The target was small ribosomal subunit protein bS20 from Halomonadaceae.

Target sequence: MANSKQARKRARQSEARRVLKSSQRSMARTFVKRVLKAIQTGDHSVAMTEFKKAQPVIDRIADKNVIAKKKAARIKSRLNARIKSLAA

Starting minibinder sequence: SPVEDDQALLALFPKGGRNLPELKRRILEQIARMGDTARGRRARRAIAASTSPAEARQVVQNYIDKNILSDAFPGGPEPEEEEAEEEEQ

All structures and binding outcomes described here came from computational predictions, not measurements.

## Step 1: position 7

Substituting Q to M at binder position 7 made predicted binding essentially no different. In helix 1, Q7 had rested against target A81, and methionine reached target R82 as well. The wider contact brought no evident benefit, so the starting design was retained.

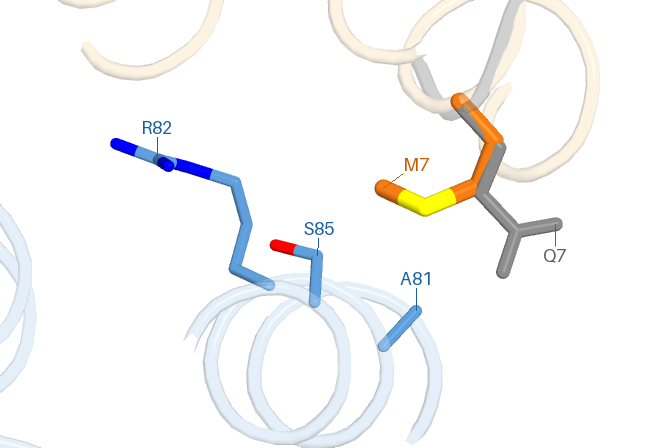
Q to M at position 7, with the old side chain in gray, the new one in orange and target A81, R82 and S85 in blue. Throughout, dashed lines are the polar contacts of just the one model drawn; the description keeps to bonds found in a majority of the models.

## Step 2: position 61

The binder was changed from Q to R at position 61, with no net effect on modelled binding. Both side chains at this helix 4 site only grazed target Q40 and R82, which may explain why the added positive charge mattered little. Q61 was kept.

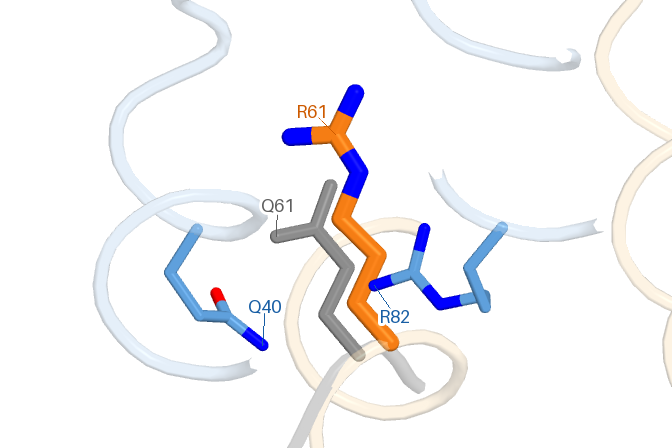
Q to R at position 61, with target Q40 and R82.

## Step 3: position 83

Next to the best design so far, the variant with E to F at position 83 was predicted to bind about equally well. Binder E83, in helix 5, had no stable contact with the target, and the aromatic ring merely brushed target L36 and Q40. The substitution was not adopted.

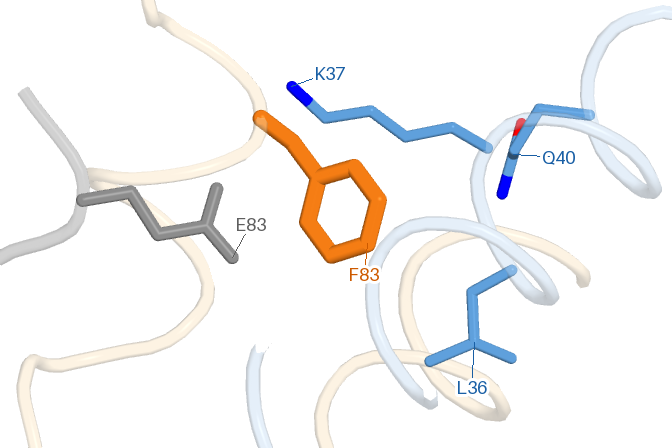
E to F at position 83, with the old binder superimposed on the new pose, beside target L36, K37 and Q40.

## Step 4: position 64

Substituting I to L at position 64 made predicted binding stronger. In binder helix 4, isoleucine had scarcely reached target R78 and R82, whereas leucine packed against R82. Elsewhere, binder P2 gained contact with target R74, and binder I68 with target L79. Leucine branches farther from the backbone and generally suits helices better, so it may have fitted more closely along the arginine's aliphatic stem. L64 was carried forward.

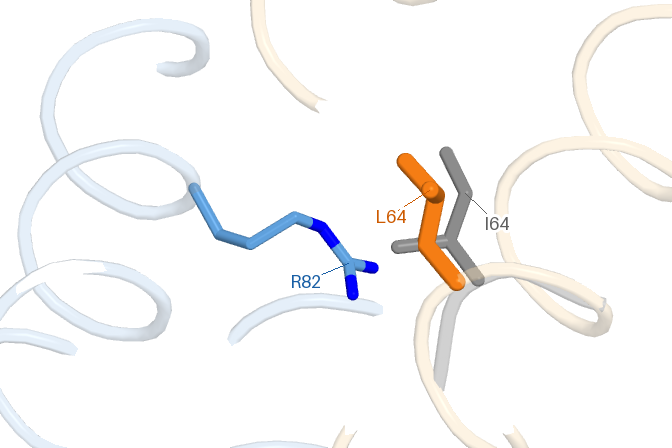
I to L at position 64, with target R82.

## Step 5: positions 64, 69, 73 and 74

The binder received L to D at position 64, L to Q at position 69, F to D at position 73 and P to E at position 74. Severe impairment of predicted binding followed. Binder L64 had lain against target R82, and binder L69 against target K33 and L36. In the adjoining binder loop, F73 had covered target R25, A28, R29 and V32, while P74 skimmed target K71.

The variant could not be placed reliably on the target and was discarded. Acidic groups apparently could not replace nonpolar packing, even on this basic surface, although no single substitution could be blamed.

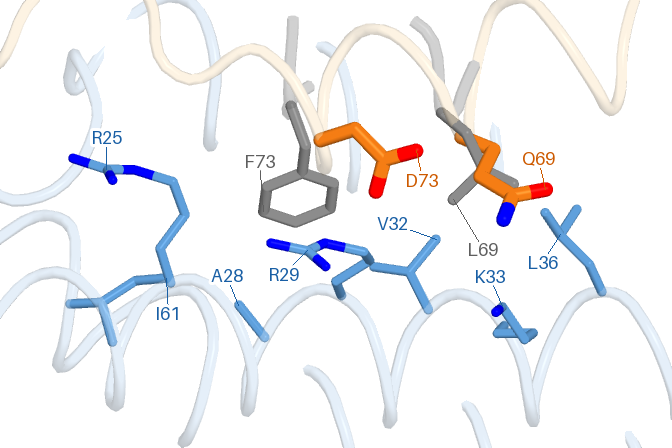
F to D at position 73 and L to Q at position 69, with target residues including A28, R29, V32, K33 and L36.

## Step 6: position 7

Compared with the best design so far, the variant with Q to F at position 7 was predicted to bind worse. This helix 1 residue exchanged its contact with target A81 for one with target S85, and binder P2 lost its packing against target R74. Since flexible methionine had been tolerated, the rigid ring may have been harder to accommodate without shifting the helix. Q7 was retained.

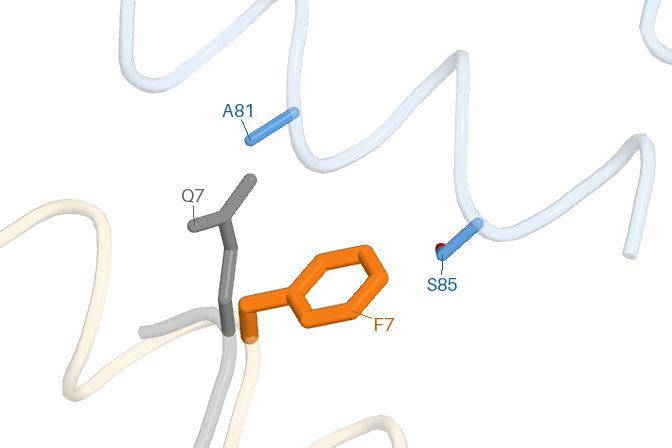
Q to F at position 7, with target A81 and S85.

## Step 7: position 63

Substituting Y to F at binder position 63 strengthened computed binding. Neither residue at this helix 4 site had a persistent target contact, so the contacts did not explain the gain. Removing the hydroxyl may have affected the binder's own packing. F63 was carried forward with L64.

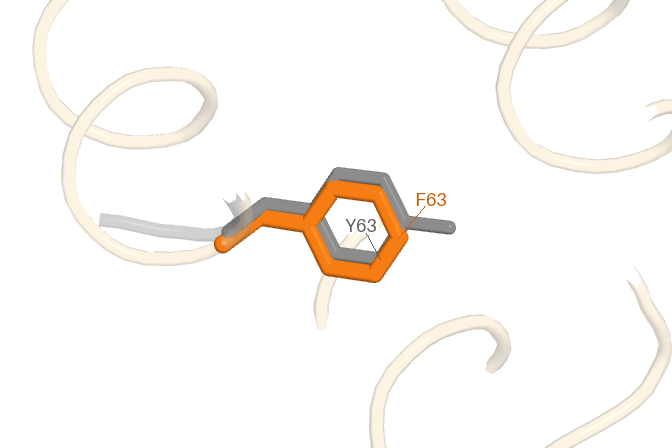
Y to F at position 63, with no target residue close enough to be drawn.

## Step 8: positions 40, 46, 64 and 65

The binder was altered by G to A at position 40, A to G at position 46, L to I at position 64 and D to S at position 65. The result was a large loss in predicted binding. The two helix 3 sites, 40 and 46, did not engage the target before or after, and binder I64 still lay against target R82.

Binder D65 had hydrogen-bonded to target Q40 and formed a salt bridge with target R82. The shorter, neutral serine preserved packing against target L36 but lost the Q40 bond and offered R82 only a hydrogen bond. Binder Q7, L10 and Q58 also lost contacts with target A81, R82 and Q40, respectively. Removing the carboxylate and reversing step 4 plausibly both contributed, but their effects were not separated. The set was rejected.

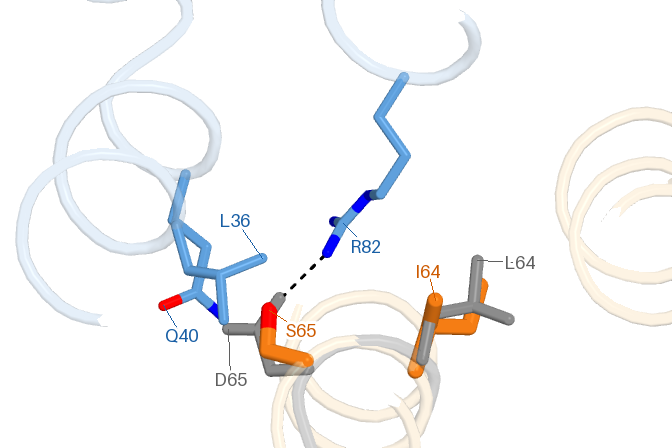
D to S at position 65 and L to I at position 64, with target L36, Q40 and R82.

## Step 9: position 10

Relative to the best design so far, the variant with L to S at position 10 was expected to bind less well. From binder helix 1, leucine had packed against target R82 and S85, which serine hardly reached. The loss of nonpolar bulk was the likely cause, and L10 stayed.

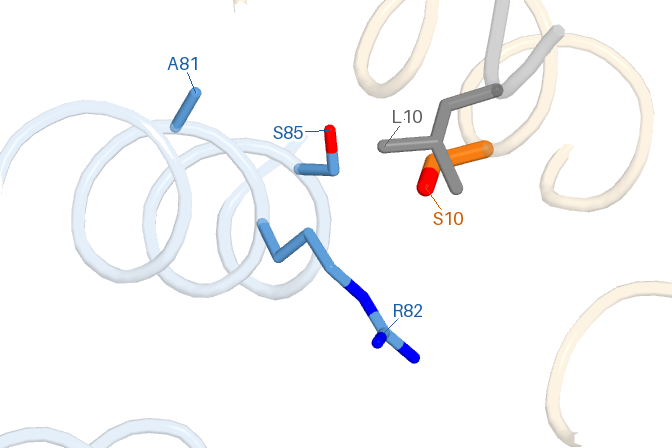
L to S at position 10, with target A81, R82 and S85.

## Step 10: position 64

Substituting L to Y at position 64 made predicted binding much weaker. Tyrosine still met target R82, but binder P2 lost its packing with target R74 and R78, as did binder V3 with target S77. The larger ring on helix 4 may have displaced the start of helix 1. L64 was retained.

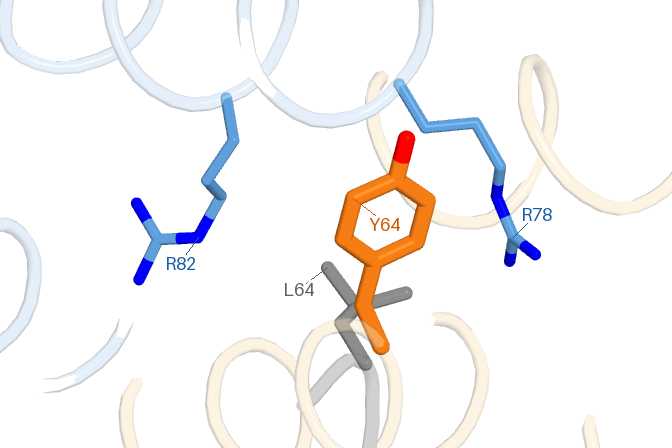
L to Y at position 64, with target R78 and R82.

## Step 11: positions 2, 3, 71 and 73

The binder received P to W at position 2, V to M at position 3, D to Q at position 71 and F to S at position 73. Modelled binding was greatly impaired. Binder P2 had contacted target R74 and R78, and binder V3 target S77 and R78. Binder D71 had formed salt bridges with both arginines while resting on target I75, and binder F73 had covered target A28, R29 and V32.

No dependable binding arrangement emerged, and the variant was dropped. Added bulk in helix 1, the missing charge or the missing ring could each have contributed.

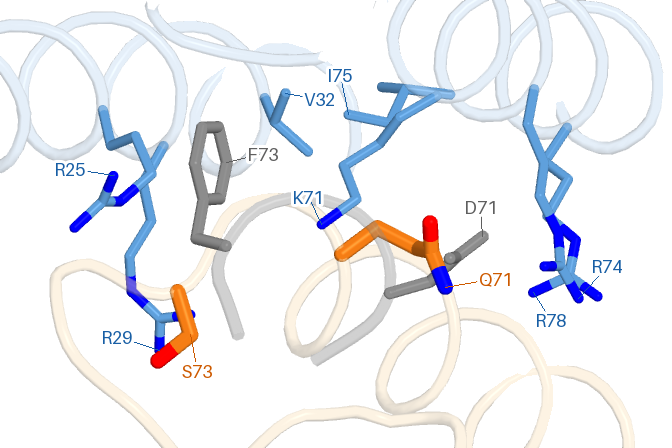
D to Q at position 71 and F to S at position 73, with target residues including R29, V32, R74, I75 and R78.

## Step 12: position 46

Next to the best design so far, the variant with A to G at position 46 was predicted to bind about as well. Neither residue in binder helix 3 made a lasting target contact. This suggested that the substitution alone had not caused the loss in step 8. It was not adopted at this step.

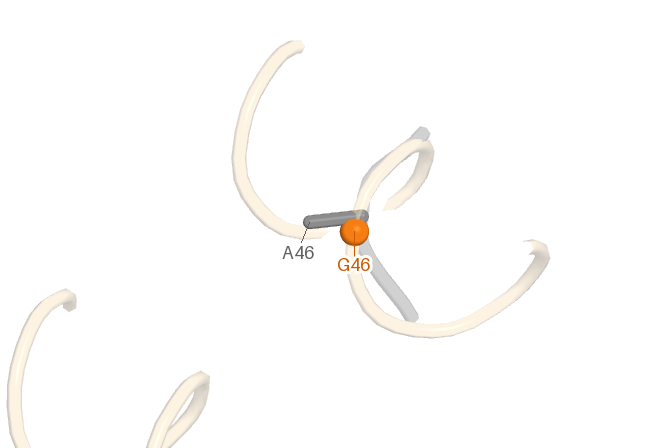
A to G at position 46, with no target residue near enough to be shown.

## Step 13: positions 28, 46, 56 and 79

Together, L to A at position 28, A to G at position 46, A to I at position 56 and P to D at position 79 made predicted binding stronger. These sites, in binder helices 2, 3, 4 and 5, respectively, had no stable target contacts before or after. However, binder D71 gained a backbone hydrogen bond with target K71, and binder E78 a salt bridge with target R29.

The effect appeared indirect. Replacing proline might have freed neighbouring E78 to reach its partner, but no substitution could be credited individually, and G46 alone had been neutral. All four were carried forward.

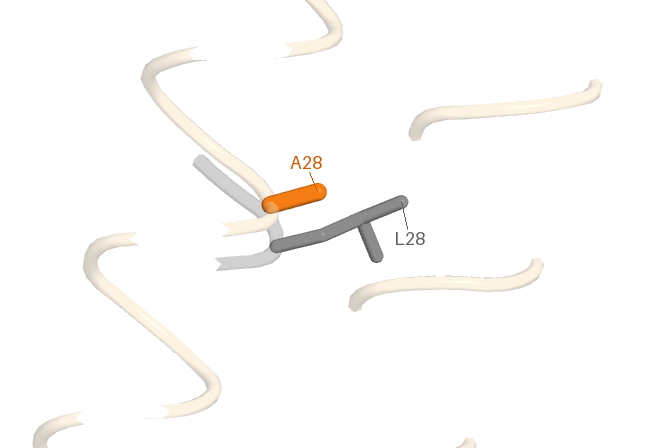
L to A at position 28, with no target residue within drawing range.

## Step 14: position 10

The binder was changed from L to E at position 10, and predicted binding declined. Leucine's packing gave way to a salt bridge with target R82 and a hydrogen bond with target S85, while binder P2 lost contact with target R74. Together with the serine result, this suggested a preference for nonpolar packing here, with the new polar bonds perhaps failing to repay the cost of desolvating glutamate. L10 was kept.

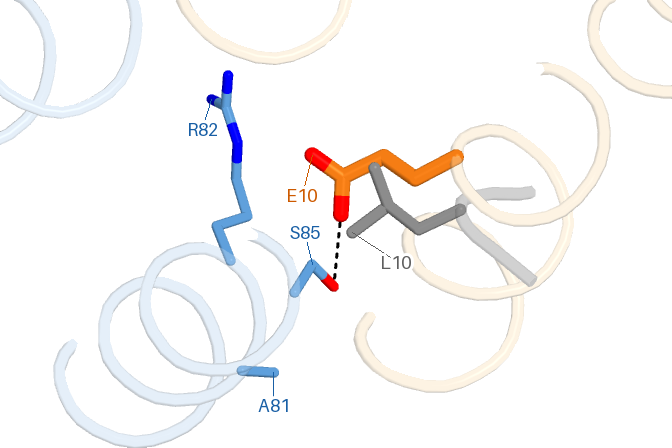
L to E at position 10, with target A81, R82 and S85.

## Step 15: position 72

Against the best design so far, the variant with A to V at position 72 was computed to bind far worse. In binder helix 4, alanine had touched target I75, and valine additionally reached target A28, R29 and V32. Binder L69 gained contact with target V32, and binder F73 with target S26.

However, binder L10 lost its packing with target S85, and the hydrogen bonds from binder Q61 and D71 to target R82 and K71, respectively, disappeared. The branched side chain may have acted as a wedge, adding local contacts while unseating others. A72 was retained.

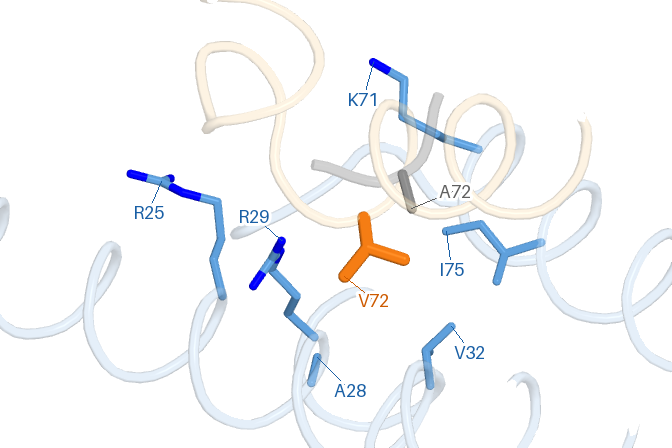
A to V at position 72, with target R25, A28, R29, V32, K71 and I75.

## Step 16: positions 3, 65, 74 and 78

Combining V to W at position 3, D to Q at position 65, P to Y at position 74 and E to D at position 78 made predicted binding much weaker. Binder V3 had sat against target S77 and R78, and binder P74 had only grazed target K71. Binder D65 had engaged target L36, Q40 and R82, while binder E78 paired with target R29.

The variant's placement was too uncertain to assign contacts. Neutralizing one acid, shortening another or adding large rings might each have hurt, and none of the substitutions was kept.

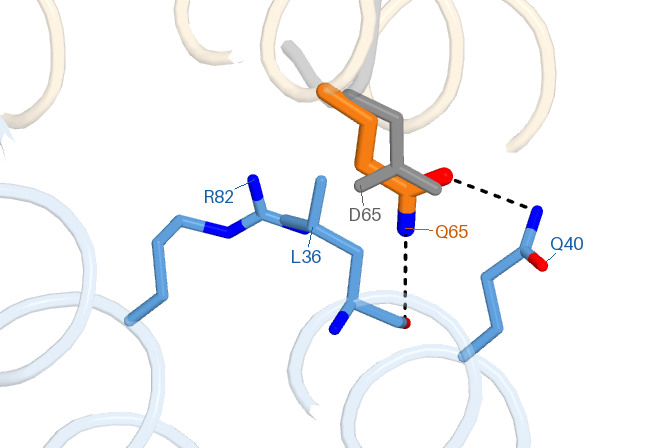
D to Q at position 65, with target L36, Q40 and R82.

## Final design and target preferences

The best design overall came from step 13 and was predicted to bind far better than the starting design. Its new residues were A28, G46, I56, F63, L64 and D79.

Final sequence: SPVEDDQALLALFPKGGRNLPELKRRIAEQIARMGDTARGRRARRGIAASTSPAEIRQVVQNFLDKNILSDAFPGGPEDEEEEAEEEEQ

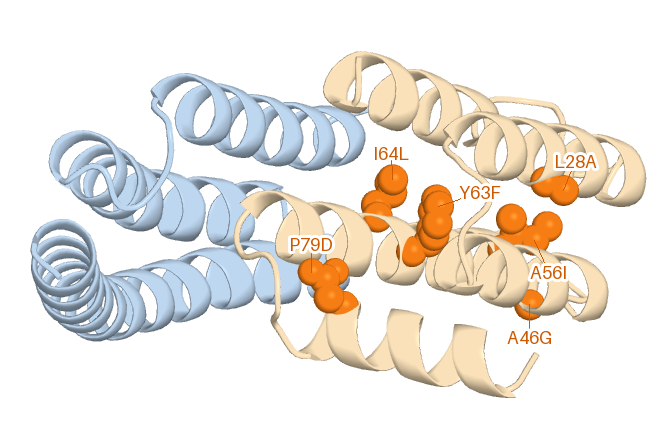
The final complex, with the target in pale blue, the binder in pale orange and side chains that differ from the start as orange spheres.

The predictions favored a binder that met this basic, helical surface with closely fitted nonpolar side chains and well-placed acids. Binder helix 4 carried much of the interface: L64 packed against target R82, I68 against target R78 and L79, L69 against target R29, K33 and L36, and the small A72 against target I75. The aromatic loop residue F73 covered the patch around target V32. Binder helix 1 added P2 and V3 near target R78, Q7 at target A81, and L10 at target R82 and S85.

Binder acids D6, D65, D71 and E78 paired with target arginines, while binder Q58, N62 and D65 hydrogen-bonded to target Q40. Support for these roles, as for F73, came only from modelled contacts or combined substitutions.

Single substitutions favored leucine at binder positions 10 and 64, alanine at 72, a flexible glutamine or methionine at 7 and, without direct target contact, phenylalanine at 63. The predictions disfavored serine or glutamate at 10, aromatic bulk at 7 or 64, and valine at 72, even when these formed new local contacts.